The target is a putative oxidoreductase from Pseudomonadota, and the sequence shown may be just one domain of it. The site combines a largely nonpolar helical face, an exposed strand and the surrounding loops.

Target sequence: MQETKTGGAVVNISSTSAVSGDGPAHYCASKAALMGLTRGMAKELAPQGIRVNTLVPGPTNTPMMQGIPQEWADAIIKGVPMGRMAEPDDIAKVAVFLASDDSGFVTGQNVAVNGGSAFL

Starting binder, a 68-residue minibinder: SFLIFGPDGKIIRDSLKDEDDKEIVKAIAKILAKALNNPEERKKFGNVPIVFIDDDDDFEVLVFPVSQ

Predicted starting complex, target first:
């Protein structure tokens, strides 16, 4: 019987801005770098049973987003096929899934959580 | 920035800089703490200490324990 290997799960938090370019250039660059880092780490660490994935949130109802003009918020929501911004819990549930054994064969992936507002 | 979670899912240390990421990470911590304190759900996670690593370029890295 094979001995159970020690493993791990890494979840990087990126942003839709990494693919859309919406936002300051350095923010977009930093968040895009996580996508490449995820792929490299996933291949390197897979033999150790460590999975590495990136979570790519879309527009999320945070205090910062609550302070924008309603006109802008309405435009953002109109761009979300599911018809609302994400709540932090919507994003967090996927992060925890990626951290758990329920996603045991998922590694190296960019996982978008955005209500259909962008496709990777 | 980084977060360190204990084996029970509680945040031991918090140095996050991105305010939007802070709200998501708070939600993660809440869900994770609940799962780690439920014996049936706890089985889906390991015993290795969680290390969340970030750098000054606004990178966010979450590291979760897994079973051995």
């Amino acid at each position: 019987m094979q001995e159970t290997k020690t493993g791990g799960a890494v979840v990087n938090i990126s942003s839709t801005s990494a693919v859309s370019g919406d936002g300051p250039a350095h923010y977009c660059a930093s968040k895009a770098a996580l996508m490449g880092l995820t792929r490299g780490m996933a291949k390197e660490l897979a033999p150790q049973g460590i999975r590495v994935n990136t979570l790519v949130p879309g527009p999320t109802n945070t205090p910062m987003m609550q302070g924008i003009p309603q006109e802008w918020a309405d435009a953002i929501i109109k761009g979300v096929p599911m018809g609302r911004m994400a709540e932090p819990d919507d994003i967090a549930k996927v992060a925890v899934f990626l951290a758990s054994d329920d996603s045991g064969f998922v590694t190296g992936q960019n996982v978008a959580v955005n209500g259909g507002s962008a496709f990777l | 920035s980084f977060l360190i979670f204990g084996p029970d899912g509680k945040i031991i240390r918090d140095s996050l800089k991105d305010e939007d990421d802070k709200e998501i990470v708070k939600a993660i911590a809440k869900i994770l703490a609940k799962a780690l304190n439920n014996p049936e759900e706890r089985k889906k996670f390991g015993n290795v200490p969680i290390v969340f690593i970030d750098d000054d370029d606004d990178f966010e890295v979450l590291v979760f324990p897994v079973s051995q």

At the start, the binder's first helix lays I24, A27, I28 and I31 along the target's helix from P88 to V96, while binder K44 and F45 meet that helix's far end and the loop after it. Every structure and binding change here is a computational prediction, not an observation. Each candidate mutates the running best, and its mutations are kept only if it improves on that design.

## Candidate 1: F45A

Once F45A is made, the binder is predicted to grip the target far more loosely than the running best does. The binder's F45 sits in a loop and covers the target's V96, A99 and S100. With alanine there, no reliable pose emerges, probably because a methyl group cannot fill the space the ring leaves.

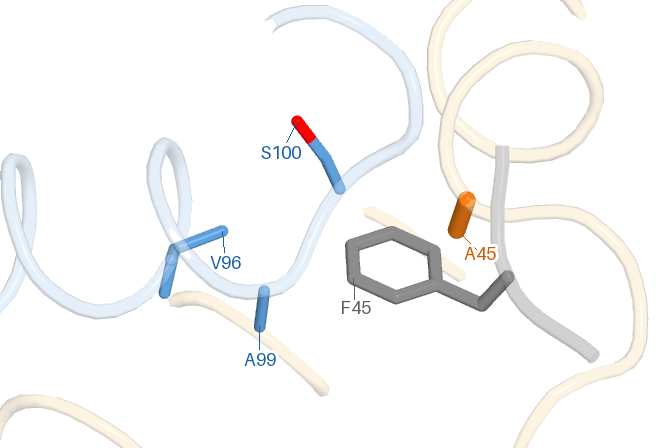
F45A beside target V96, A99 and S100, with the old side chain gray, the new one orange and target residues blue. Here and below, any dashes link polar atoms that lie close in one sampled model; the description keeps to bonds found in a majority of the models.

## Candidate 2: I28T

I28T is predicted to be neutral for binding. Threonine, branched like isoleucine, keeps this first-helix position against the target's A92 and A95, which suggests that a smaller, more polar side chain suffices. Elsewhere, binder D21 gains contact with target I13, and binder F59 leaves target L34.

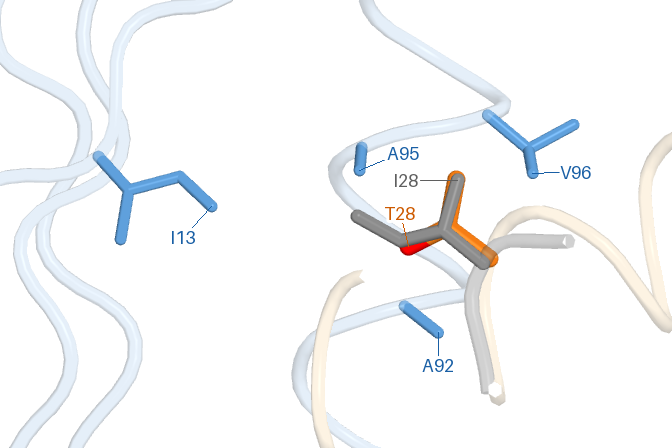
I28T with target I13, A92, A95 and V96.

## Candidate 3: I28T/L62V

It would seem that I28T/L62V leaves predicted affinity where it was. The threonine again meets the target's A92 and A95, and position 62, on the binder's second strand, has no steady contact as leucine or valine. A new hydrogen bond from binder D18 to target Y27 brings no evident gain.

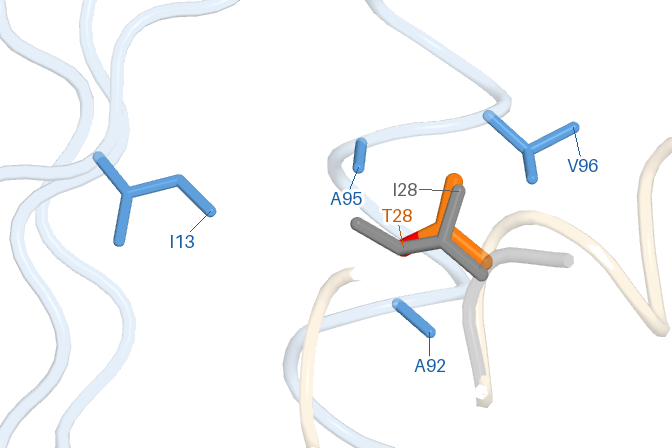
I28T with target I13, A92, A95 and V96.

## Candidate 4: D58E/L62V

With D58E/L62V, the binder is expected to hold the target about as tightly as the running best does. Neither second-strand position engages the target steadily before or after, which may be why these conservative changes matter little.

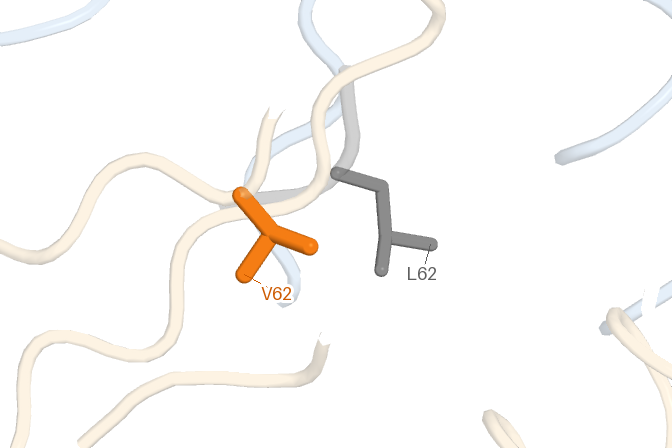
L62V, with the old binder laid onto the new pose and no target residue near enough to draw.

## Candidate 5: F59Y/Q68D

F59Y/Q68D is neutral for modelled binding. The binder's F59, on the second strand, rests against target L34, whereas tyrosine finds no lasting partner. The terminal residue 68 makes no steady contact in either form. The contacts do not explain why losing L34 costs nothing here.

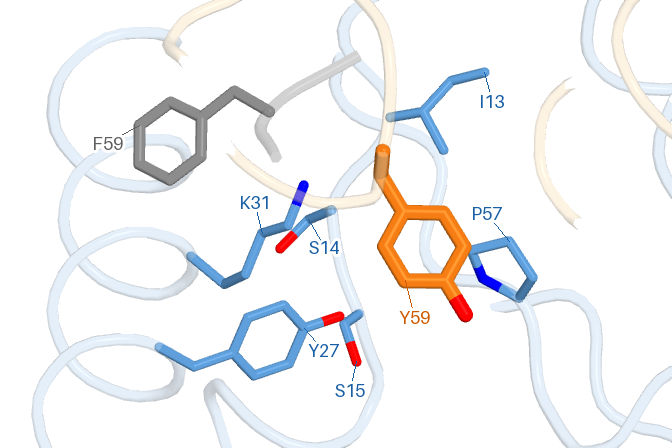
F59Y near target I13, Y27 and K31, with the old binder laid onto the new pose.

## Candidate 6: F45M/L62W

F45M/L62W appears to leave computed affinity lower, and the pose becomes uncertain. Flexible methionine may cover the target's V96, A99 and S100 less well than a flat ring. However, the bulky tryptophan at binder position 62 could also disturb the fold, so the two effects cannot be separated.

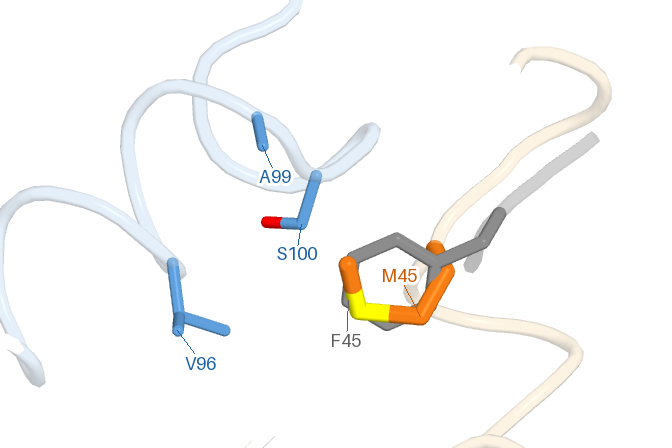
F45M with target V96, A99 and S100.

## Candidate 7: K44R/P49T

Once K44R/P49T is made, the binder is predicted to grip the target more tightly than the running best does. In the binder's second helix, arginine preserves lysine's backbone hydrogen bond to target D101 and salt bridge to D102. On the binder's first strand, P49 has no steady contact, but T49 touches target V10 and forms backbone hydrogen bonds with A9 and V11.

The pose shifts: binder N47 bonds to the backbone of target A9, binder V48 reaches target A99, and binder L32 meets target V96. Proline lacks the backbone NH used in strand pairing, so its removal is a plausible cause, though neither mutation is tested alone. Both are carried forward.

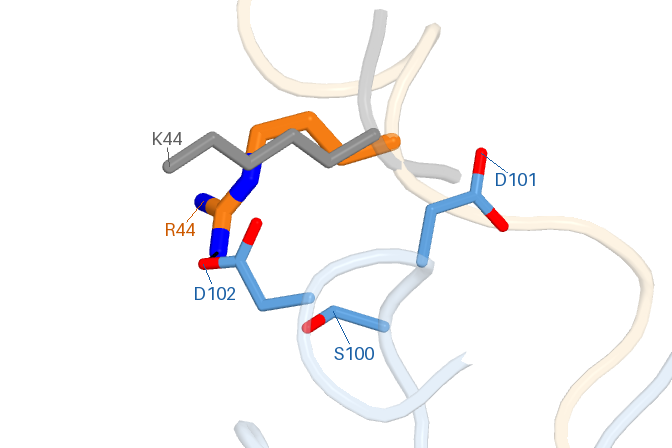
K44R with target S100, D101 and D102.

## Candidate 8: I50V

I50V is predicted to be unfavorable for binding. The binder's I50, on the newly paired strand, lies against target V11 and I13, while valine merely grazes A9 and A99. The pose moves, binder N47 and T49 lose their backbone bonds to target A9, and binder V48 leaves target A99. Isoleucine's extra carbon seems to help seat the strand.

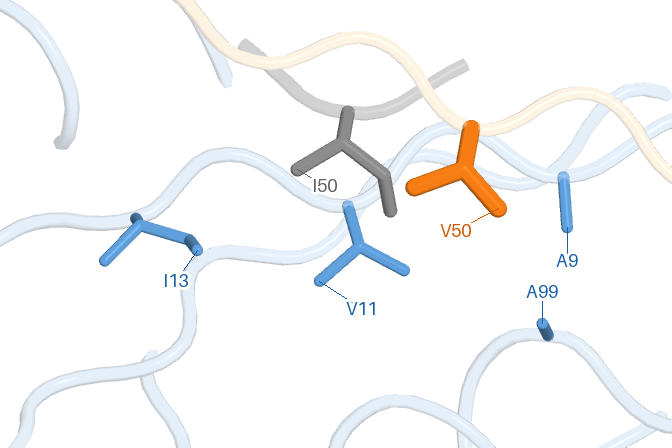
I50V with target A9, V11, I13 and A99.

## Candidate 9: F52P

It would seem that F52P leaves predicted affinity far lower. The binder's F52 contacts target I13, and with proline the model cannot place the binder confidently. The mutation both removes a large nonpolar surface and probably distorts the first strand.

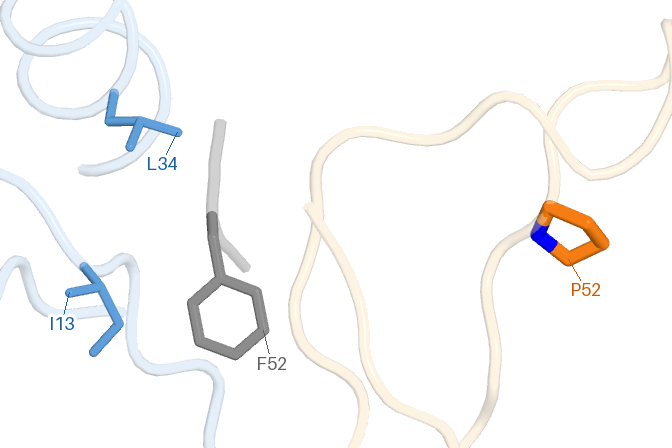
F52P near target I13 and L34, with the variant laid onto the earlier design's pose.

## Candidate 10: A27D

With A27D, the binder is expected to hold the target more loosely than the running best does. Alanine in the binder's first helix sits against target P88. Aspartate keeps that contact and hydrogen bonds to the backbone of target D89, but it also brings two negative charges together. That repulsion likely outweighs the bond, and binder I24 also loses target P57.

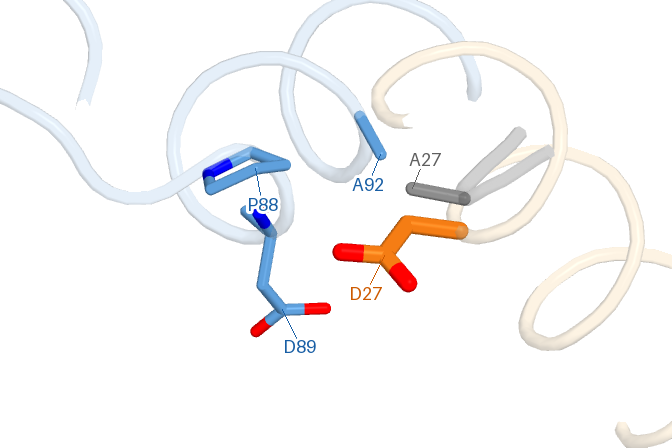
A27D with target P88, D89 and A92.

## Candidate 11: L32R

L32R is strongly unfavorable for modelled binding. The binder's L32, in the first helix, leans on target V96, and arginine yields no dependable pose. A long, charged side chain is presumably a poor partner for that nonpolar surface.

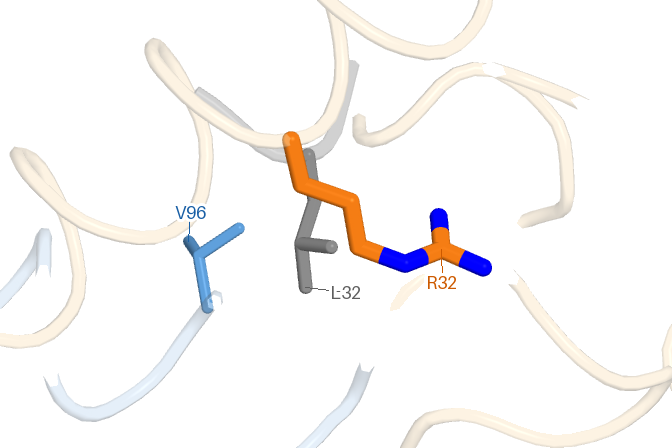
L32R with target V96.

## Candidate 12: D18Q

D18Q seems to leave computed affinity lower. The binder's loop residue D18 only brushes target Y27, and glutamine has no steady contact. The pose shifts, separating binder I24, N47 and V48 from target P57, A9 and A99, respectively. So faint an original contact does not explain these distant losses.

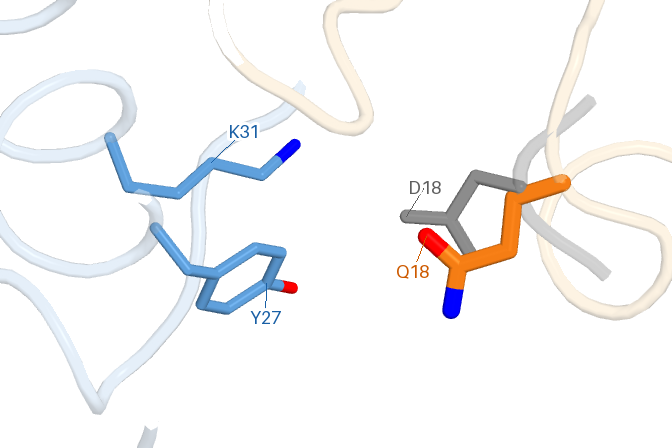
D18Q with target Y27 and K31.

## Candidate 13: I53T

Once I53T is made, the binder is predicted to grip the target about as tightly as the running best does. On the binder's first strand, I53 touches target S30 and L34. Threonine trades these contacts for a hydrogen bond to target K31, while binder D57 loses its bond to target S30. The gain and losses may roughly cancel.

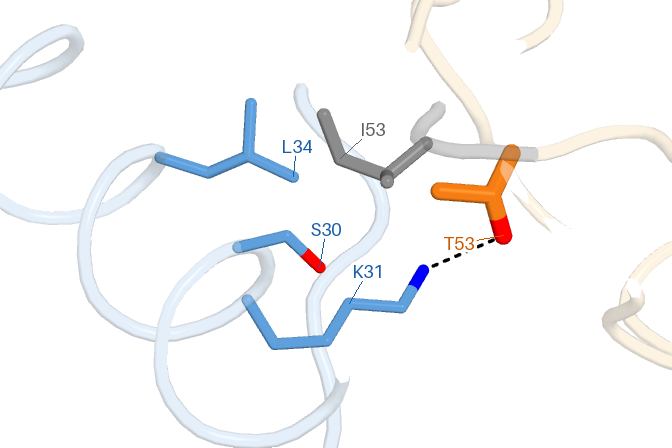
I53T with target S30, K31 and L34.

## Candidate 14: V51G

V51G is predicted to be unfavorable for binding. The binder's V51 pairs through its backbone with target V11 and I13 and rests against N12. Glycine could make the same backbone bonds, yet no trustworthy pose results. Valine's branched side chain probably helps hold the strand extended.

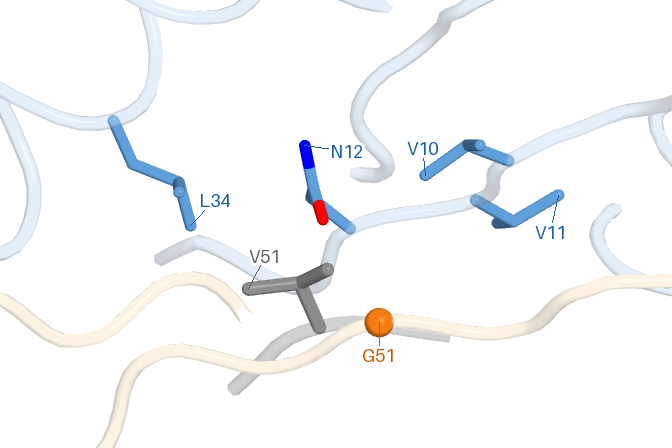
V51G with target V10, V11, N12 and L34.

## Candidate 15: F59Y

It would seem that F59Y leaves predicted affinity lower. The binder's ring leaves target L34 for I13, where residue 59 also forms a backbone hydrogen bond. As the pose shifts, binder N47 and T49 lose backbone bonds to target A9 and V11, respectively, and binder V48 leaves target A99. The same mutation is neutral alongside Q68D in candidate 5, so its cost may depend on having this strand pairing to disrupt.

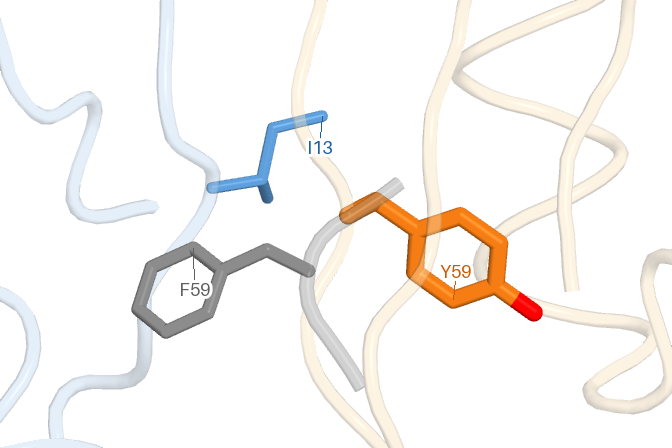
F59Y near target I13, with the old binder laid onto the new pose.

## Candidate 16: L32G/V48A

With L32G/V48A, the binder is expected to hold the target far more loosely than the running best does. Binder L32 and V48 cover target V96 and A99, and trimming both leaves the pose unresolved. Lost nonpolar contact and a helix weakened by glycine are both plausible causes, and neither mutation is isolated.

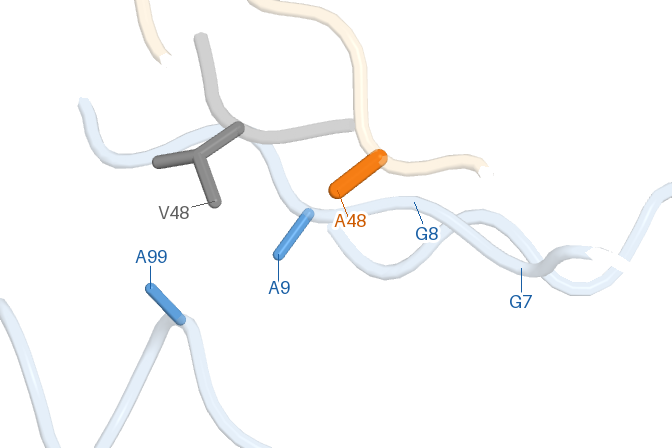
V48A near target G7, G8, A9 and A99, with the variant laid onto the earlier design's pose.

## Candidate 17: D21E/F45D

D21E/F45D is strongly unfavorable for modelled binding, and no convincing pose remains. Glutamate could in principle keep binder D21's salt bridge to target K31, whereas aspartate at binder position 45 replaces the ring over target V96, A99 and S100 with a charge. Given F45A, the lost ring is the likelier cause, though D21E is not tested alone.

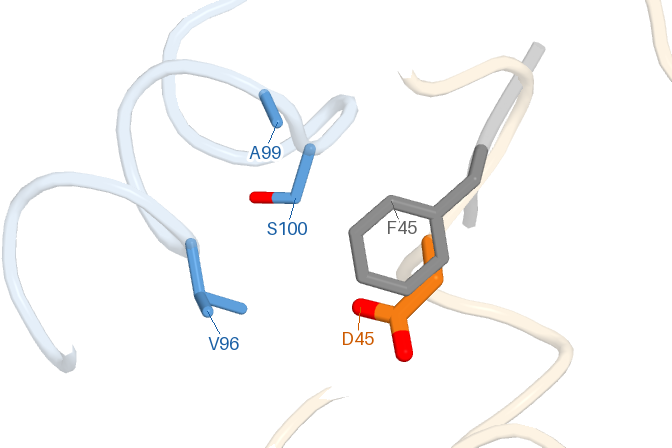
F45D with target V96, A99 and S100.

## Candidate 18: I53V

I53V appears to leave computed affinity higher. Valine keeps the contact with target S30 but gives up L34. The pose shifts, bringing binder L16 and E19 against target M64 and binder K17 against target Y27. The benefit probably comes from this repositioned loop rather than from valine's own contacts. I53V is carried forward.

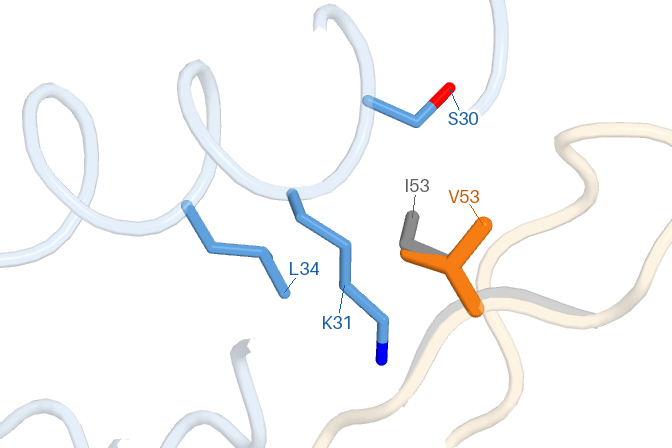
I53V with target S30, K31 and L34.

## Candidate 19: V53M

Once V53M is made, the binder is predicted to grip the target far more tightly than the running best does. Where valine touches only target S30, methionine extends along Y27, S30 and K31. Binder R13 gains a salt bridge to target D22, and binder D18 hydrogen bonds to target S15 and the backbone of T60. The binder's L16 and E19 contacts with target M64 are lost, as is its D20 bond to target T62.

Size alone cannot explain position 53, since valine also improves on isoleucine. A flexible, unbranched side chain may fit this helix while letting the nearby binder loop settle. V53M is kept.

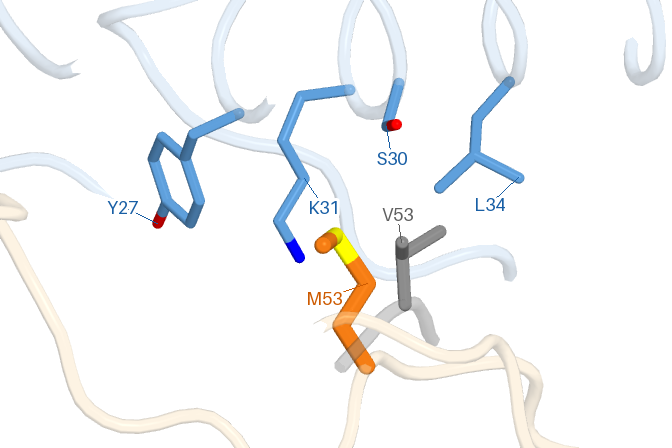
V53M with target Y27, S30, K31 and L34.

## What the target wants

The best design overall is candidate 19, which differs from the start by K44R/P49T/I53M. It has a confidently modelled interface and far stronger predicted binding than the starting binder.

Final binder: SFLIFGPDGKIIRDSLKDEDDKEIVKAIAKILAKALNNPEERKRFGNVTIVFMDDDDDFEVLVFPVSQ

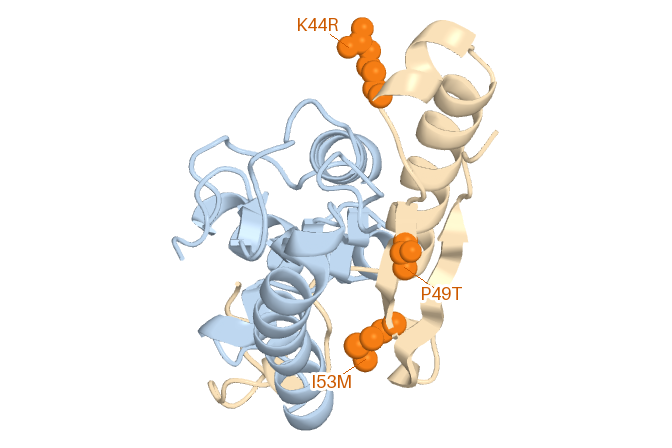
The final complex, with the target pale blue, the binder pale orange and side chains that differ from the start as orange spheres.

The predictions favor nonpolar cover over the target's V96 and A99, supplied by binder L32, F45 and V48, with phenylalanine preferred among the residues tried at 45. They also favor a binder strand paired with the target's A9 to I13: threonine rather than proline at 49 (tested only with K44R), followed by the nonpolar I50, V51 and F52. Against the target's Y27, S30 and K31, methionine is the best residue tried at binder position 53.

Around this core, the predictions favor keeping the binder's small, uncharged A27 beside target P88 and D89, along with its D18 and F59. Binder positions 28, 58 and 62 tolerate conservative changes in the starting background. The changes to avoid are charge or lost bulk over the target's nonpolar patch, an acidic residue next to target D89, and proline or glycine in the binder's pairing strand.